Client: The target is a bacterial zinc ribbon domain-containing protein, with this sequence: MGRKCQSCGMPLAKDENGGGSNKDGSTSTLYCSLCYQNGVFLHPDFSAKDMQDYCVEQLTKRGMPRFMAWIFTRGIPSLDRWKIAES

The binder is a nanobody, numbered sequentially along its chain, and starts as: QVQLQESGGGLVQAGGSLRVSCAASGRIDSIYLVAWFRQAPGKEREFLAAMLGDYPPVYGDSVRGRFTISRDYAKNSVDLQLDGLRPEDTAVYYCAATTSAWDMSDPSDYDYWGQGTQVTVSS

Structure prediction before any mutation:
């Protein structure tokens, strides 16, 4: 059970940088470098659905059948980035 | 946690068939991607096939048409039927599982691995 990016779901072990970068230059333990740099998200205007659609496209380009890509991205709205602070 | 155990390996003549099984000892639900890999001496692990629940399986190019992956719910196993075996199919066959993959053919995407079962194909 590997750690995964809390924005897009990519396993952090596949990130060449080990994670995105925080504003202080340290490596994020929550977000991958494709999503998060210098303490900010690279796609700040994405909704969770936008991220799902983007990831389906990226996974299918890498050879994953579309149905698998769709299934593996259904969990994106539950990742920490997309959770609204609950009262 | 999931523990995987391969079985069914052995010695078989070229052209023969063999069935290898990947049994899970923990709870494994329909969200696990289960894959078979193999590794011949001195080579990297090679993707053979993967299956997610009851969805259509995916096969590696080198084994297309010869190997069939299937799920056995009664045994809680994912099996790989090896047909038309050739000496170059000689390898240790591994099963692996994960709940999410970015590249299903990349061994580093899988969280759980079995210890492997040896398949040897004689001419």
């Amino acid at each position: 059970m590997g750690r995964k990016c809390q924005s897009c779901g990519m396993p952090l072990a596949k990130d060449e940088n080990g994670g995105g970068s925080n504003k202080d230059g340290s490596t994020s333990t929550l977000y991958c470098s494709l999503c998060y740099q210098n303490g900010v998200f690279l796609h700040p205007d994405f909704s969770a659905k936008d991220m799902q659609d983007y990831c389906v496209e990226q996974l299918t380009k890498r050879g994953m059948p579309r149905f698998m890509a769709w299934i593996f991205t259904r969990g994106i709205p539950s990742l920490d980035r997309w959770k609204i602070a609950e009262s | 946690q999931v523990q995987l155990q391969e079985s069914g390996g052995g010695l078989v003549q070229a052209g023969g068939s063999l069935r290898v099984s990947c049994a899970a000892s923990g709870r494994i639900d329909s969200i696990y991607l289960v894959a078979w890999f193999r590794q011949a001496p001195g080579k990297e692990r090679e993707f053979l096939a993967a299956m997610l629940g009851d969805y259509p399986p995916v096969y590696g190019d080198s084994v297309r048409g010869r190997f069939t992956i299937s799920r056995d719910y009664a045994k809680n196993s994912v099996d790989l039927q090896l047909d038309g075996l050739r000496p170059e199919d000689t390898a240790v066959y591994y099963c692996a599982a994960t709940t999410s993959a970015w590249d299903m053919s990349d061994p580093s995407d899988y969280d759980y691995w079995g210890q492997g079962t040896q398949v040897t194909v004689s001419s």

What is the site like?

Consultant: It combines a hydrophobic stretch of the target, including Met64, Pro65, Phe67, Met68, Ile71 and Phe72, with the loop from Cys8 to Pro11 and the positively charged Lys14. The structures are computed, and every effect on binding is a model's judgement of the interface, not a measurement.

Client: The first step is L52M with W102Q. In the binder's CDR2, Leu52 touches target Met68, Ile71 and Phe72. In CDR3, Trp102 lies against target Met10, Pro11, Lys14, Leu59 and Arg62.

Consultant: The pair ranks lower and has no reliable pose, so the start stays. Glutamine probably cannot cover that largely nonpolar patch as tryptophan does, though L52M may contribute.

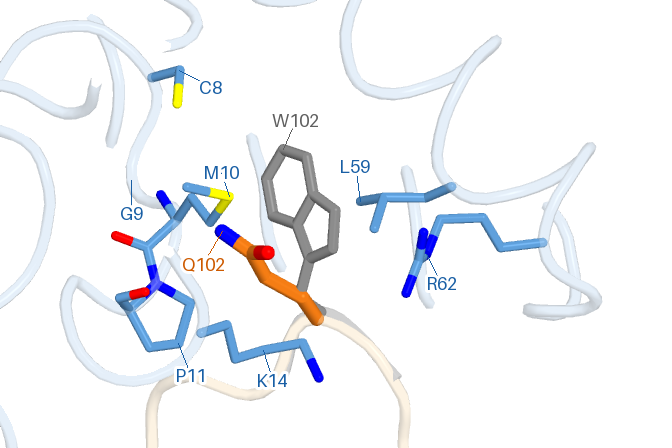
W102Q is overlaid on the earlier pose near target Met10, Pro11 and Leu59, with the old side chain gray, the new orange and target residues blue. Dashes in these pictures mark polar contacts in a single prediction; some don't hold up in repeat predictions, and the text doesn't count them.

Client: What about M104H? This CDR3 methionine rests on target Pro65 and Met68.

Consultant: It is predicted to be helpful and becomes the best design so far. His104 keeps target Met68 and meets Met64 in place of Pro65, while binder Leu52 loses target Phe72 and binder Asp111 eases away from target Met1. A compact, rigid ring may fit between the methionines better than a flexible chain.

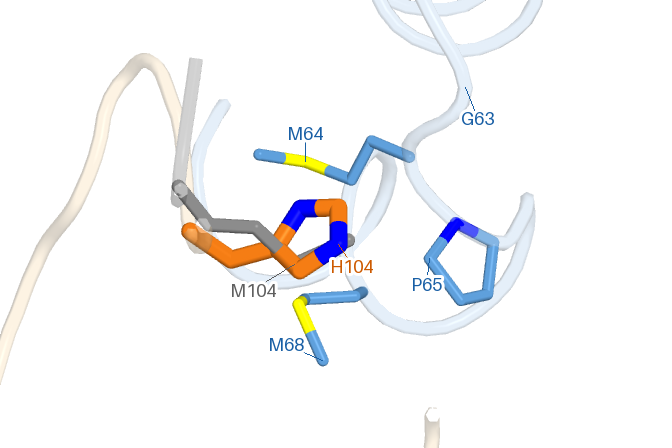
M104H is shown with target Met64, Pro65 and Met68.

Client: Next, W102E and D109W in CDR3. Trp102 now spans target Cys8 to Pro11, Lys14, Cys55 and Leu59, and Asp109 forms a salt bridge with target Lys14.

Consultant: The predicted effect is strongly negative, with no dependable placement. Putting a charge on a mostly nonpolar patch and removing a salt bridge could each be responsible.

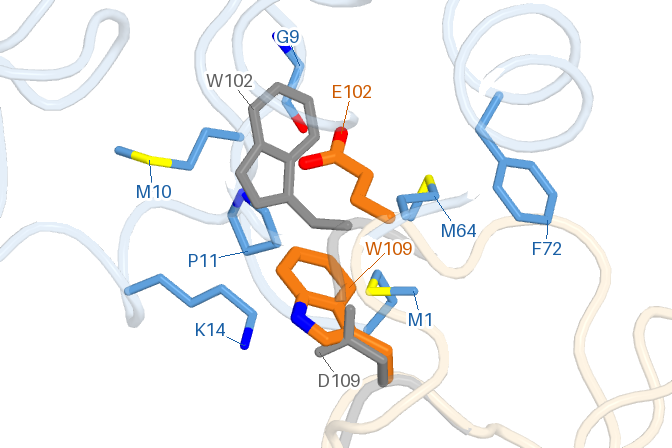
W102E and D109W are overlaid on the earlier pose near target Met10, Pro11 and Lys14.

Client: And S100F alone? Ser100, in CDR3, only grazes target Phe72.

Consultant: In this background it ranks far lower, and the model cannot settle on a pose. The serine's slight contact does not explain why.

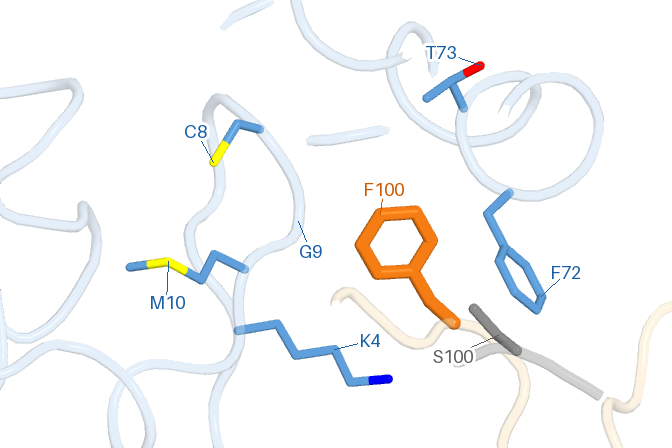
S100F is shown with target Lys4, Gly9 and Phe72.

Client: How do D109N and D111T fare? Binder Asp109 pairs with target Lys14, and Asp111, also in CDR3, brushes target Met1.

Consultant: They are expected to hurt badly, leaving the pose uncertain. Asparagine has aspartate's shape without its charge, so the missing salt bridge is my suspect, though it is not isolated.

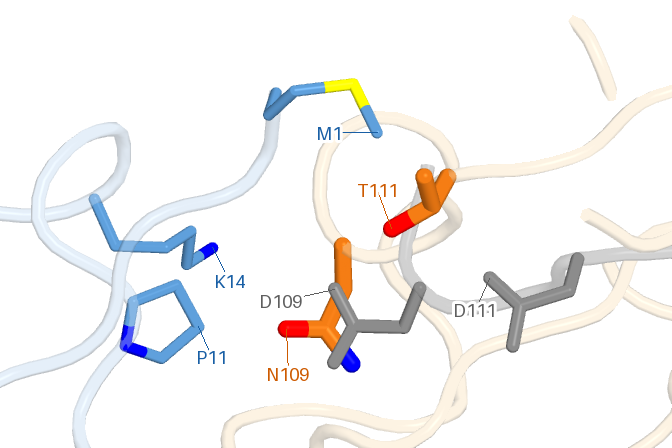
D109N and D111T are shown with target Met1, Pro11 and Lys14.

Client: Suppose Y55M joins S100F. Tyr55, in CDR2, lies on target Phe67 and Ile71, and binder Ser100 skims target Phe72.

Consultant: That ranks far below the best design so far, without a credible pose. S100F fares similarly alone, so this says little about methionine at 55.

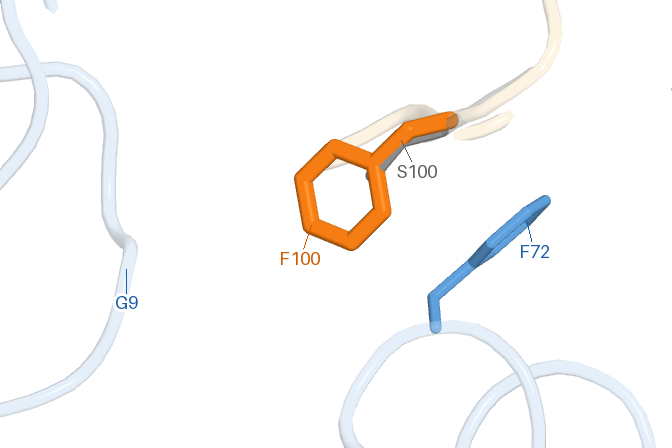
S100F is overlaid on the earlier pose beside target Gly9 and Phe72.

Client: Then P56T and S108R? Pro56 in CDR2 lightly touches target Phe67, and Ser108 in CDR3 lightly touches target Lys14.

Consultant: Together they are predicted to be very harmful, and no firm pose emerges. Arginine may repel the target's lysine, or CDR2 may need the stiffness of proline.

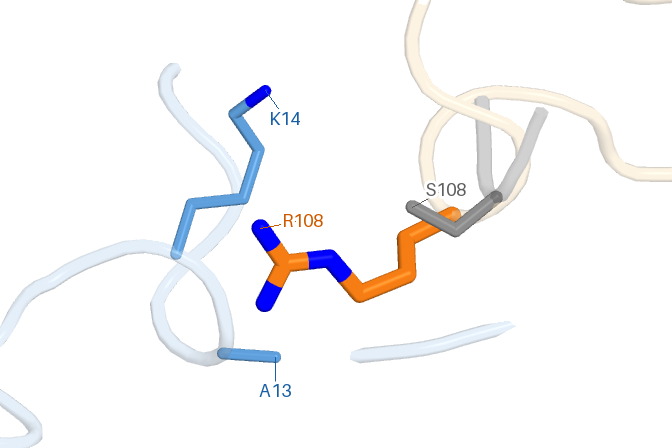
S108R is shown with target Ala13 and Lys14.

Client: Now Y55Q, T99N and D103F. Binder Tyr55 covers target Phe67 and Ile71. In CDR3, Thr99 just reaches target Phe72, and Asp103 skirts target Lys14, Arg62 and Met64.

Consultant: The variant ranks much lower and cannot be placed reliably. Plausibly it misses an aromatic ring on the hydrophobic helix or an acid near basic residues, but the causes are entangled.

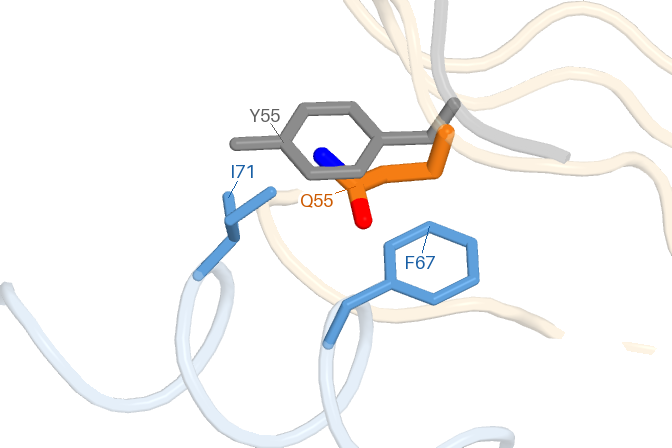
Y55Q is overlaid on the earlier pose beside target Phe67 and Ile71.

Client: What of L33R, S100W and D111E? Leu33, in CDR1, sits against target Met68 and Phe72. Binder Ser100 and Asp111 have only glancing contact, with target Phe72 and Met1 respectively.

Consultant: The predicted effect is heavily negative, with the pose unresolved. Burying arginine's charge against methionine and phenylalanine is probably costly, and the other substitutions may add to that.

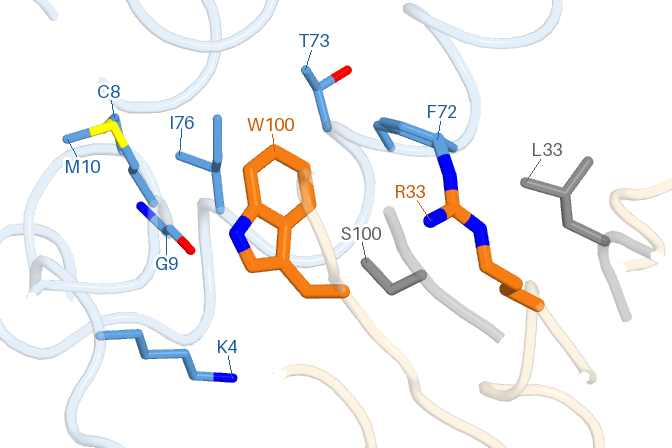
S100W and L33R are shown with target Lys4, Met10 and Phe72.

Client: And L33G with L52Y? Binder Leu33 contacts target Met68 and Phe72, while binder Leu52 contacts target Phe67, Met68 and Ile71.

Consultant: Expect this to hurt greatly, as the model finds no convincing pose. Glycine would leave a gap over the target helix, and tyrosine may crowd a space that fits leucine.

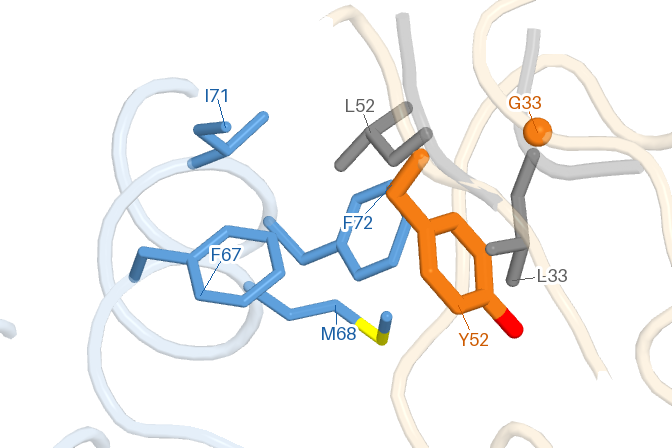
L52Y and L33G are overlaid on the earlier pose near target Phe67, Met68, Ile71 and Phe72.

Client: Another step combines D54K, S100F and D111T. Asp54, in CDR2, has no lasting target contact. Binder Ser100 grazes target Phe72, and binder Asp111 grazes target Met1.

Consultant: This ranks higher, and all three substitutions carry forward. Phe100 packs against target Lys4 and Phe72, while Lys54 and Thr111 hold no steady contact. Since S100F alone is predicted to be harmful, the ring seems to depend on one or both companions. They might alter loop shape or charge balance, but the contacts do not show how.

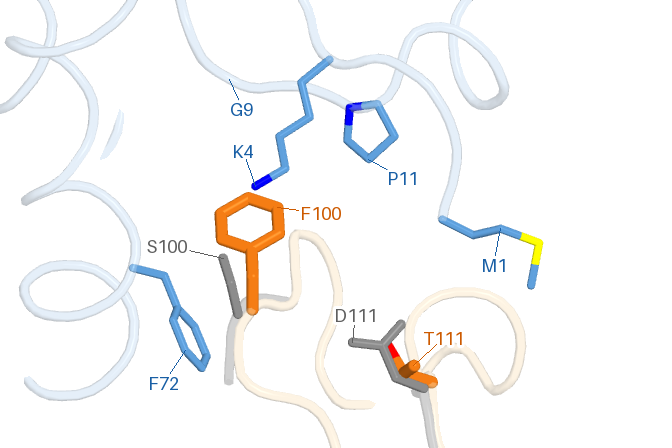
S100F and D111T are shown with target Met1, Lys4 and Phe72.

Client: From there, what about Y55F and D106S? Binder Tyr55 rests on target Phe67 and Ile71, and Asp106, in CDR3, makes a salt bridge to target Lys14.

Consultant: The pair ranks lower and is dropped. Phe55 keeps the tyrosine's contacts, but Ser106 hardly reaches target Lys14. Binder Ser108 gains a hydrogen bond to that lysine, and binder Ala101 loses target Phe72. The likeliest reading is that a neutral hydrogen bond does not replace the charge pair.

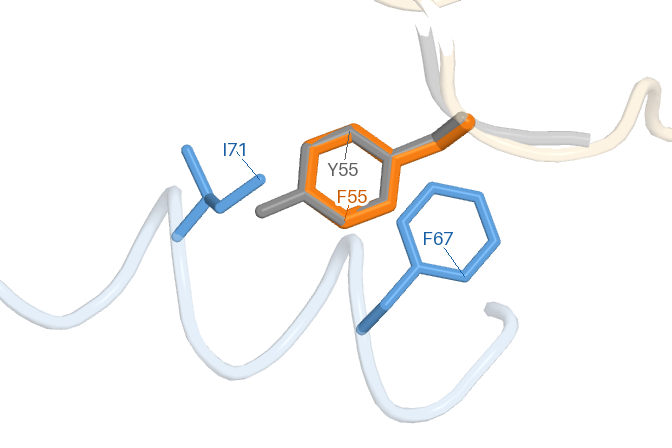
Y55F is shown with target Phe67 and Ile71.

Client: And Y55L with D106I, replacing the same ring on target Phe67 and Ile71 and the same bridge to target Lys14?

Consultant: Here the predicted effect is severely negative, with no trustworthy pose. Isoleucine offers the lysine neither charge nor a hydrogen bond, and leucine lacks a flat aromatic face. Either may explain why this fares worse than the previous step.

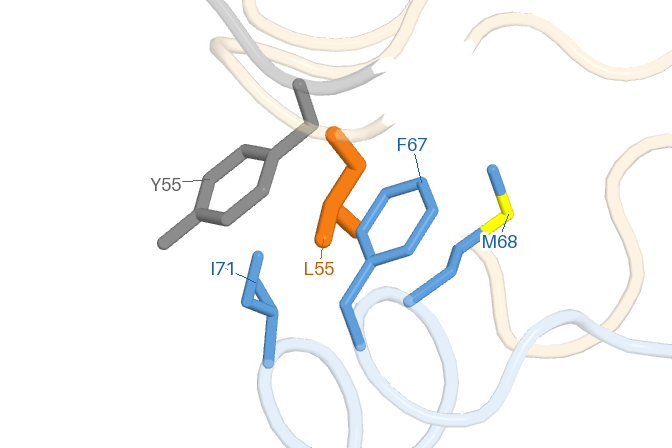
Y55L is overlaid on the earlier pose near target Phe67, Met68 and Ile71.

Client: Consider A101I, H104Y and T111D in CDR3. Ala101 touches target Phe72, His104 touches target Met64 and Met68, and Thr111 has no regular partner.

Consultant: They are predicted to be highly harmful, and the placement becomes unreliable. Larger side chains may overfill the spaces at 101 and 104. Restoring Asp111 could also matter, since every variant so far that pairs it with Phe100 ranks far lower.

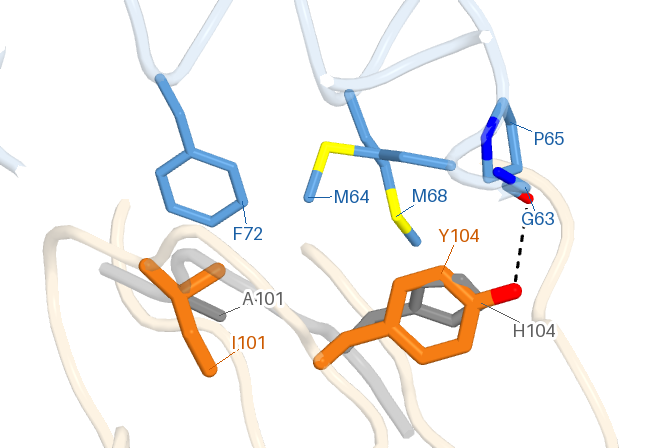
H104Y and A101I are shown with target Met64, Met68 and Phe72.

Client: What happens with Y55R and D103W? Binder Tyr55 leans on target Phe67 and Ile71, and binder Asp103 lies at the fringe of target Lys14, Arg62 and Met64.

Consultant: The combination ranks far lower, with no stable pose predicted. Arginine brings charge to a greasy surface, and tryptophan replaces a small acid near basic side chains. Both look like mismatches.

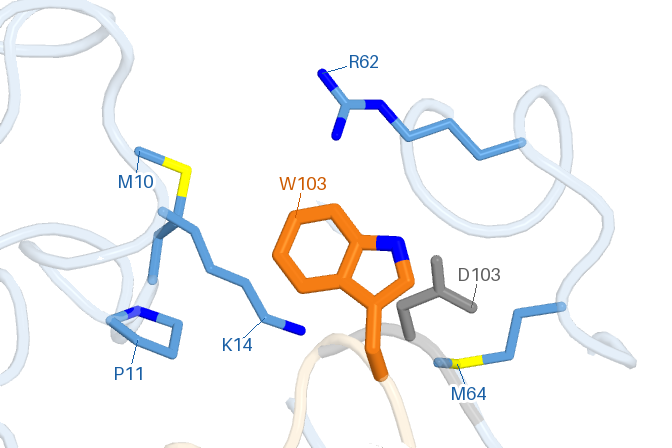
D103W is shown with target Lys14, Arg62 and Met64.

Client: How about I31S and F100Y? Ile31, in CDR1, has no consistent target contact, and binder Phe100 lies against target Lys4 and Phe72.

Consultant: These are expected to help, and both enter the best design so far. Tyr100 keeps the packing and adds a hydrogen bond to the backbone of target Gly9, while binder Leu52 regains target Phe72. Ser31 makes no steady contact. The new hydroxyl probably anchors the ring, although I31S may contribute indirectly.

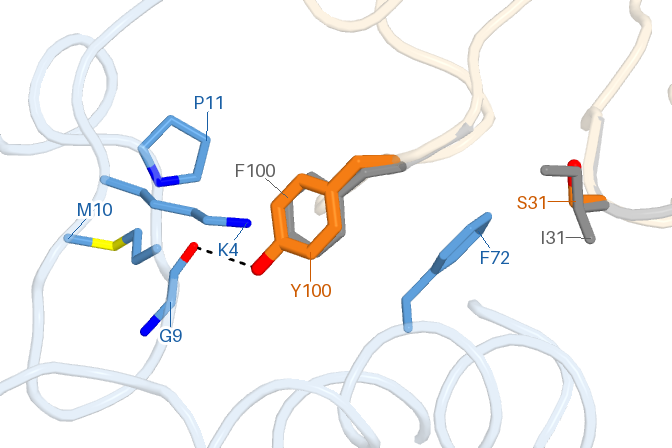
F100Y and I31S are shown with target Lys4, Gly9 and Phe72.

Client: And L33M, D103L and H104S? Binder Leu33 meets target Met68 and Phe72, binder Asp103 brushes target Lys14 and Met64, and binder His104 sits on target Met64 and Met68.

Consultant: This ranks much lower and yields no clear pose. Serine is probably too small to span the target's methionines, though the other substitutions may share the blame.

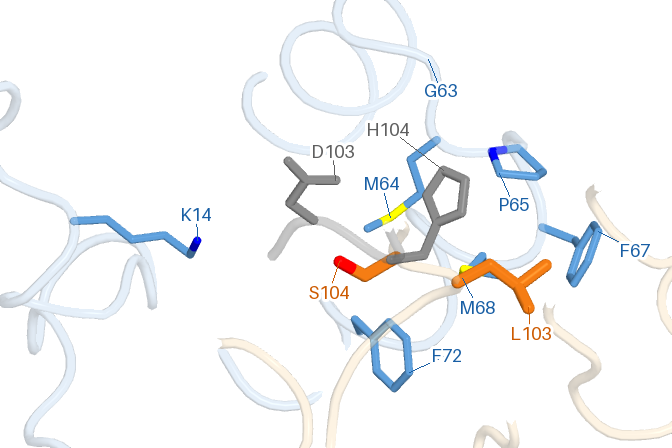
H104S and D103L are overlaid on the earlier pose near target Lys14, Met64 and Met68.

Client: Which design comes out best overall?

Consultant: The one carrying I31S, D54K, S100Y, M104H and D111T. It ranks far higher than the start and has a confidently predicted interface. Its sequence is: QVQLQESGGGLVQAGGSLRVSCAASGRIDSSYLVAWFRQAPGKEREFLAAMLGKYPPVYGDSVRGRFTISRDYAKNSVDLQLDGLRPEDTAVYYCAATTYAWDHSDPSDYTYWGQGTQVTVSS

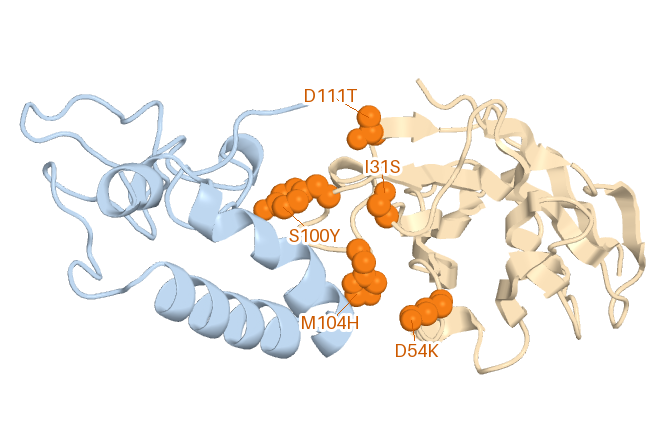
The final complex has the target in pale blue, the binder in pale orange and the side chains that differ from the start as orange spheres.

Client: So what does this target want from a binder?

Consultant: The predictions favor nonpolar cover for the target's stretch from Pro65 to Phe72, supplied by binder Leu33, Leu52, Val58, a small Ala101 and an aromatic ring at 55. They favor Trp102 across the target's Cys8 to Pro11 loop, Cys55 and Leu59, and histidine at 104 against target Met64 and Met68. Binder Asp106 and Asp109 supply the negative charge for target Lys14. At 100, tyrosine offers both packing and a hydrogen bond to the target's backbone, but a ring there is favored only in designs that also have Lys54 and Thr111.

The predictions argue against charges on the hydrophobic patches, removing the acids or adding a base near target Lys14, and swapping binder Asp103 for a bulky nonpolar residue. Most of these warnings come from combined substitutions, so they are less certain for any single position.